Designing an antibody Fv against a DivIVA domain-containing protein

The target is a DivIVA domain-containing protein from Bacillales: MFSRKKEARYAAGLNFDIENVEPFLHQVSRDFLDSGFNNKEIEGILSEIHLMKEDHEQKELGTFEVIFKGKPTNIRIIAEIHIEDDSKEVVLYFYSVKKLVKKIDKLMMQIGEELY

The starting design is: VH: EVQLQESGPSLVKPSQTLSLTCSVTGDSITSRYWSWIRKFPGNKLEYMGYIRYDGETFYHPSLKSRISITRDTSKNQYYLQLNSVTTEDTATYYCARLLSSYWGQGTSVTVSS VL: DIVLTQSPATLSVTPGDSVSLSCRASQSVSRMLHWYQQKSHESPRLLIKYASRLYSGIPSRFSGSGSGTDFTLSINSVETEDFGMYFCQQKMYHDITFGGGTKLEIK

All structures and binding effects here are computed and would need confirming by experiment. H: and L: mark the binder's heavy and light chains, each numbered sequentially; unprefixed residues are the target's.

The light chain lies across the target's strands and an adjoining helix. L:Tyr93 rests against Gln58, Ile78 and Tyr93, while L:Lys49, L:Arg53 and L:Lys91 form salt bridges with Glu84, Glu89 and Glu80. The heavy chain meets the stretch from Glu54 to Glu57. Each step is compared with the reference, the best design so far.

1. How do H:Leu99 to Met and L:Lys49 to Tyr change affinity? Prediction: they probably leave it about unchanged. Methionine touches His56 as leucine did. Tyrosine trades the Glu84 salt bridge for packing on His82, and gains and losses elsewhere may cancel. The starting design remains the reference.

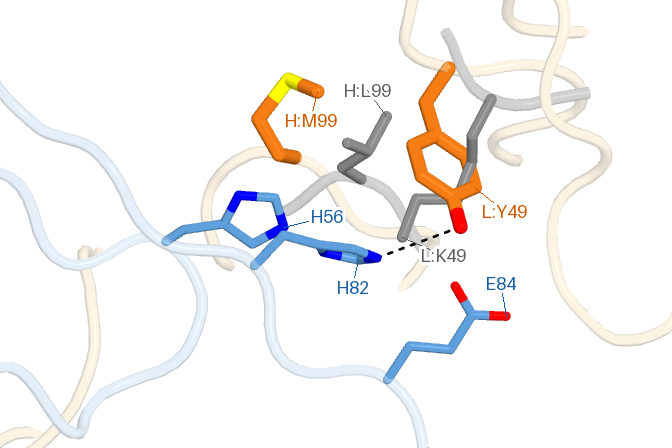
L:Lys49 to Tyr and H:Leu99 to Met near His56, His82 and Glu84, with old side chains gray, new ones orange and target residues blue. Throughout, dashed lines are the polar contacts of just the one model drawn; the discussion ignores those that don't recur across predictions.

2. If the reference acquires H:Tyr33 to Lys and L:Tyr93 to Trp, which way does binding move? Prediction: downward, most likely. H:Tyr33 held the His56 backbone and L:Tyr93 lay against the strands. The variant cannot be placed reliably, so neither substitution can be singled out. Both are dropped.

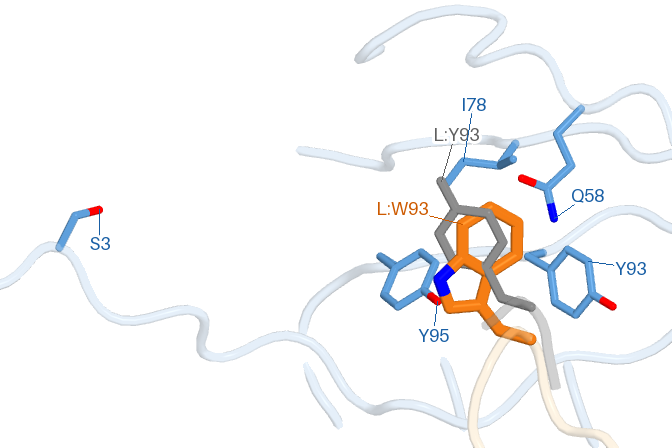
L:Tyr93 to Trp, with Gln58, Ile78, Tyr93 and Tyr95.

3. Is binding better after H:Tyr33 to Asn and L:Ser28 to Phe, or not? Prediction: better. Asparagine hydrogen-bonds to His56 and the Asp55 backbone, and neighbouring H:Arg32 gains a salt bridge with Asp55. Phenylalanine exchanges serine's hydrogen bond to Asp105 for packing against Tyr10, Ala12 and Asp105. Polar pairing and added buried surface could each help. Both are kept.

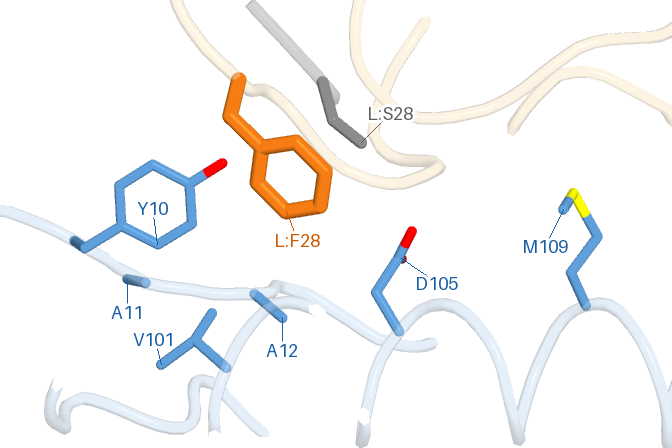
L:Ser28 to Phe, with Tyr10, Ala12, Val101 and Asp105.

4. Gain, loss or no change from L:Ser30 to Asn? Prediction: a large loss. Serine sat against Ala12 and hydrogen-bonded to the Gly13 backbone; with asparagine, no dependable pose emerges. This lone substitution suggests there is little room beside the strand. Serine stays.

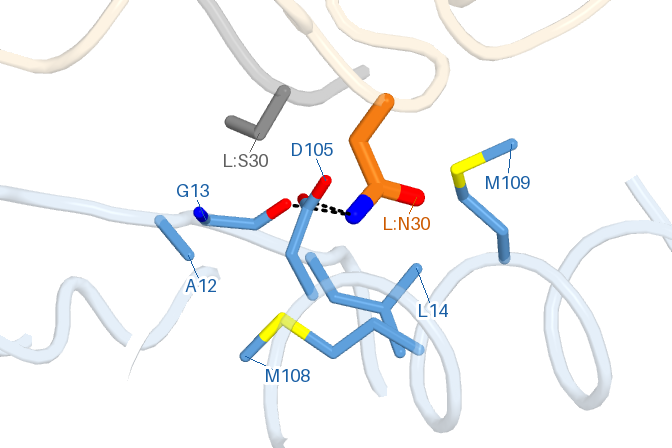
L:Ser30 to Asn, with Ala12, Gly13, Leu14 and Asp105.

5. Judge L:Tyr93 to Leu: does binding drop? Prediction: no, it climbs. Leucine preserves the packing on Gln58, Ile78 and Tyr93 and the backbone hydrogen bond to Tyr93, which L:Met92 now touches too. A smaller hydrophobic side chain seems to fit this patch more comfortably. Leucine joins the reference.

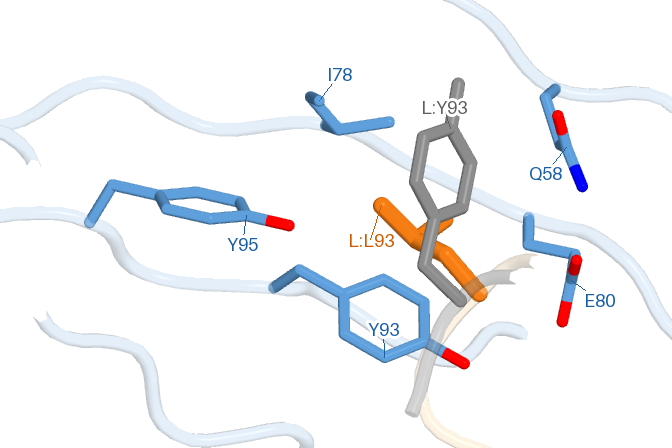
L:Tyr93 to Leu, with Gln58, Ile78 and Tyr93.

6. What verdict do H:Arg32 to Tyr and L:Arg31 to Lys earn? Prediction: unfavourable; binding goes down. Tyrosine still touches Asp55 but loses arginine's salt bridge there and its hydrogen bond to the Ile83 backbone. Lysine reaches Met109, whereas L:Arg31 only grazed the target. The lost charge pair is a plausible cause, and neither substitution is kept.

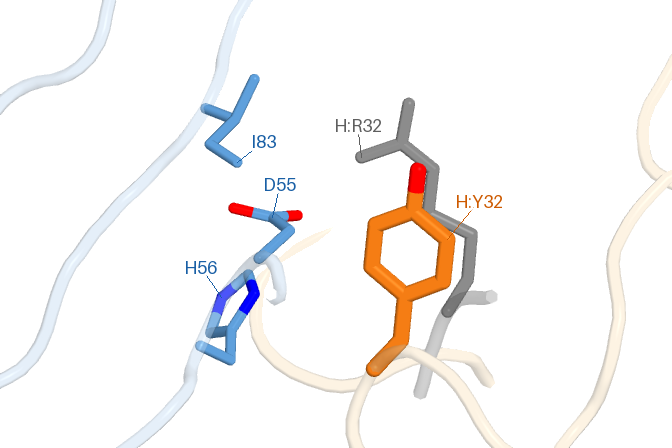
H:Arg32 to Tyr, with Asp55, His56 and Ile83.

7. How do L:Ser30 to Gly and L:Tyr50 to His change affinity? Prediction: they probably raise it. Glycine gives up serine's hydrogen bond to Gly13, but L:Arg31 now pairs with Gly13 backbone to backbone, perhaps because the loop can settle closer. Histidine keeps the hydrogen bond to His82 and adds one to Glu89. Both carry forward.

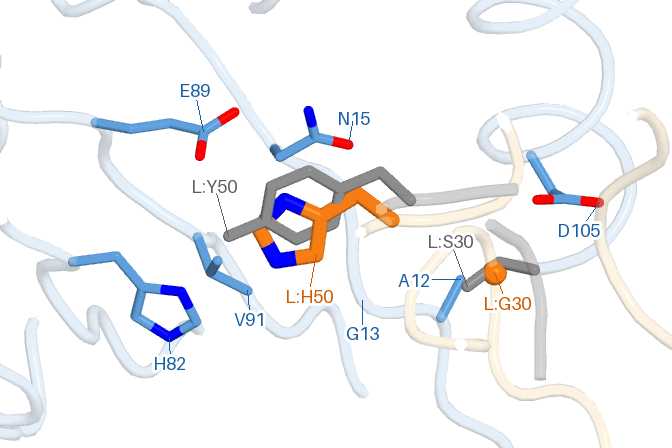
L:Tyr50 to His and L:Ser30 to Gly, with Gly13, Asn15, His82 and Glu89.

8. Suppose the reference takes L:Arg31 to Gln and L:His50 to Tyr: where does binding go? Prediction: probably nowhere; it stays about flat. Glutamine retains the Gly13 pairing, adding contact with Met108 and a hydrogen bond to the Asn15 backbone. Tyrosine holds His82 but loses the Glu89 hydrogen bond. The effects may offset, and the reference stands.

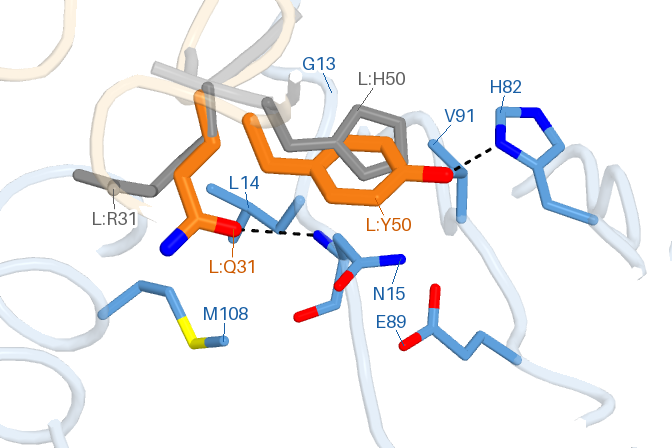
L:Arg31 to Gln and L:His50 to Tyr, with Gly13, Asn15, His82, Glu89 and Met108.

9. Do H:Arg32 to His and L:Arg31 to Phe make binding better, or not? Prediction: not; it is worse. Histidine makes no lasting contact, forfeiting Asp55 and Ile83. Phenylalanine leaves Gly13 and Leu14 for Met109, Gly112 and Tyr116, and the binder shifts. The new packing apparently cannot replace the lost polar anchors. Both arginines stay.

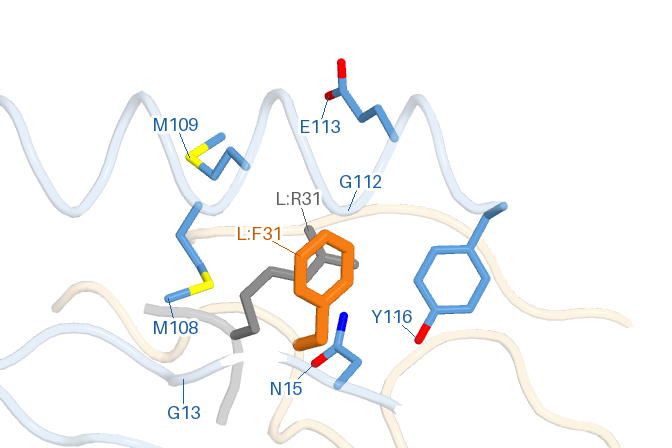
L:Arg31 to Phe, with Gly13, Met109, Gly112 and Tyr116.

10. Gain, loss or no change from L:Lys49 to Asn and L:Met92 to Arg? Prediction: a large loss. Lysine engaged His82 and Glu84, methionine covered Ala11 to Gly13 and Tyr93, and the variant has no trustworthy pose. Since step 1 tolerated losing the lysine, a charge on methionine's largely nonpolar patch is the likelier, though unproven, problem. Both are discarded.

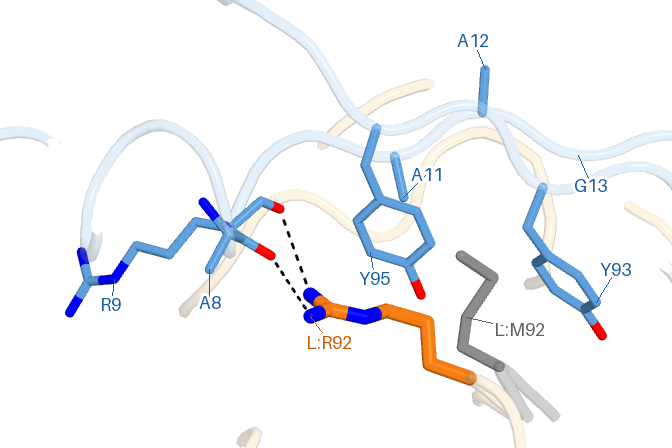
L:Met92 to Arg, with Ala11, Ala12, Gly13 and Tyr93.

11. Judge H:Leu99 to Gly with L:His94 to Arg: does binding drop? Prediction: yes, sharply. Arginine only brushes Gln58, to which histidine hydrogen-bonded. Leucine had little target contact for glycine to lose, though it may support its loop. The contacts alone hardly explain so large a fall. The reference is unchanged.

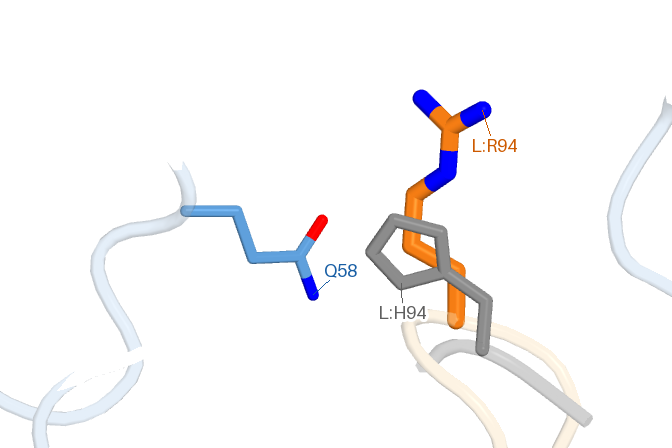
L:His94 to Arg, with Gln58.

12. What is the verdict on H:Tyr53 to Phe and L:Arg31 to Asn? Prediction: unfavourable; binding falls. Phenylalanine lies against Glu54 and Glu57 as tyrosine did. Asparagine still touches Leu14 but loses the Gly13 backbone pairing, and the H:Arg32 salt bridge also disappears. Those losses may account for the result. Neither substitution is adopted.

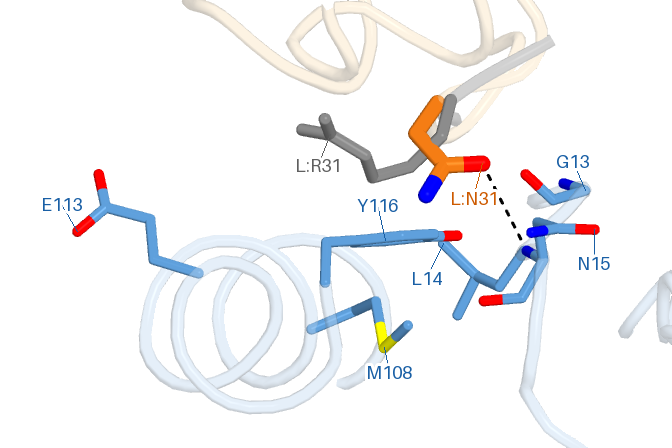
L:Arg31 to Asn, with Gly13, Leu14 and Asn15.

13. How do L:Val29 to Leu and L:His50 to Tyr change affinity? Prediction: they probably raise it. Valine scarcely met the target, while leucine pairs its backbone with Gly13. Tyrosine packs on Glu89 instead of hydrogen-bonding to it, and still holds Asn15 and His82. The same tyrosine brought no net gain in step 8, which points to leucine without isolating it. Both enter the reference.

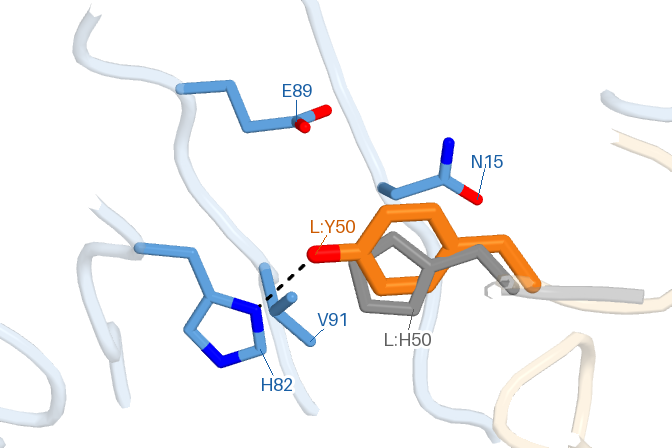
L:His50 to Tyr, with Asn15, His82, Glu89 and Val91.

14. With H:Arg52 to Tyr and L:Gly30 to Thr, which way would binding move? Prediction: far downward, most likely. Tyrosine hydrogen-bonds to Gln58 and the His56 backbone, where arginine barely reached. Threonine hydrogen-bonds to Gly13 and presses on Ala12 and Asp105, but L:Leu29 loses its backbone pairing. Crowding at L:30 would agree with step 4. Both are set aside.

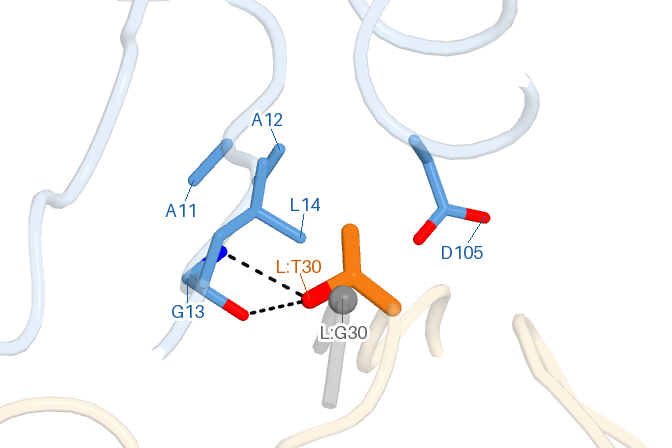
L:Gly30 to Thr, with Ala12, Gly13 and Asp105.

15. Is binding better after H:Tyr53 to Phe and L:Lys91 to Arg, or not? Prediction: it is worse. Phenylalanine again keeps tyrosine's packing. Arginine preserves the Glu80 salt bridge and hydrogen-bonds to His56, but the backbone hydrogen bond to Tyr93 goes. That loss or the missing tyrosine hydroxyl could be responsible. The reference holds.

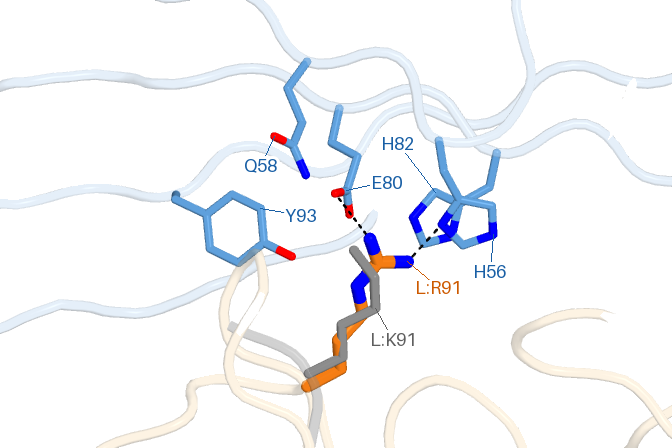
L:Lys91 to Arg, with His56, Glu80 and Tyr93.

16. Gain, loss or no change from H:Tyr53 to His and L:Met92 to Ile? Prediction: a loss. Histidine keeps Glu54 but loses Glu57; isoleucine keeps Tyr93 but loses Ala11. Both shorter side chains seem unable to span their sites, and neither is retained.

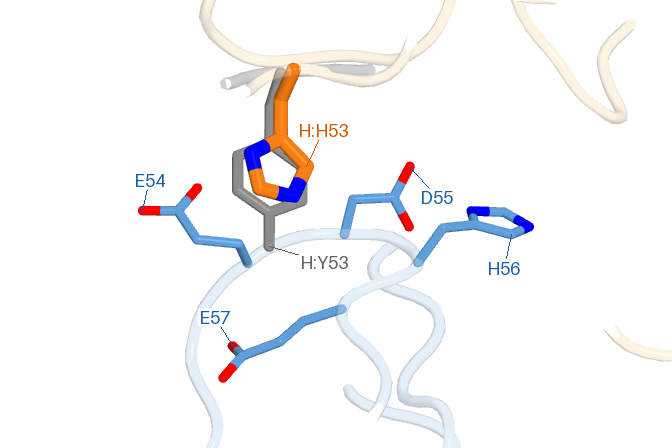
H:Tyr53 to His, with Glu54 and Glu57.

The best design comes from step 13 and is predicted to bind far better than the start. It carries H:Asn33, L:Phe28, L:Leu29, L:Gly30 and L:Leu93, with L:Tyr50 restored.

Its sequence is: VH: EVQLQESGPSLVKPSQTLSLTCSVTGDSITSRNWSWIRKFPGNKLEYMGYIRYDGETFYHPSLKSRISITRDTSKNQYYLQLNSVTTEDTATYYCARLLSSYWGQGTSVTVSS VL: DIVLTQSPATLSVTPGDSVSLSCRASQFLGRMLHWYQQKSHESPRLLIKYASRLYSGIPSRFSGSGSGTDFTLSINSVETEDFGMYFCQQKMLHDITFGGGTKLEIK

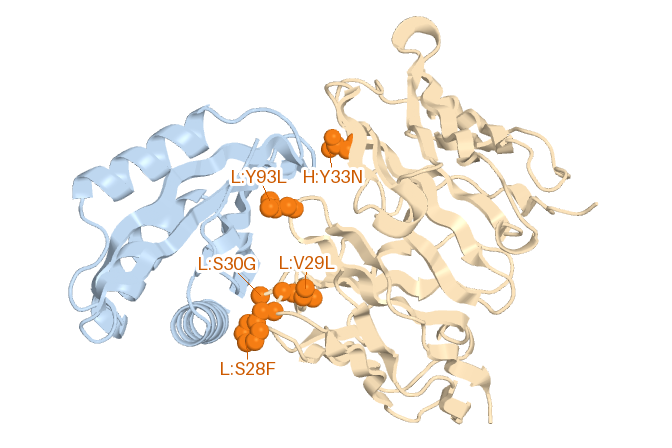
The final complex, with the target pale blue, the binder pale orange and side chains that differ from the start as orange spheres.

The predictions favor a light-chain loop lying close along the target's Gly13 strand, with glycine at L:30 and backbone pairing from L:Leu29 and L:Arg31. They favor hydrophobic side chains nearby: L:Phe28 by Tyr10 and Val101, L:Met92 across Ala11 and Tyr93, and L:Leu93 on Ile78 and Tyr93.

The acidic patches suit positive partners, notably H:Arg32 at Asp55, supported by H:Asn33, and L:Lys91 at Glu80. L:Arg53 and L:Lys49 pair with Glu89 and Glu84, though the lysine appears replaceable. Tyrosine or histidine serves at L:50 against His82, while H:Tyr53 covers Glu54 and Glu57 and L:His94 hydrogen-bonds to Gln58.

The clearest thing to avoid is a side chain larger than serine at L:30. Predicted binding also falls whenever H:Arg32, H:Tyr53 or L:Met92 is replaced, although each of those variants carries a second substitution.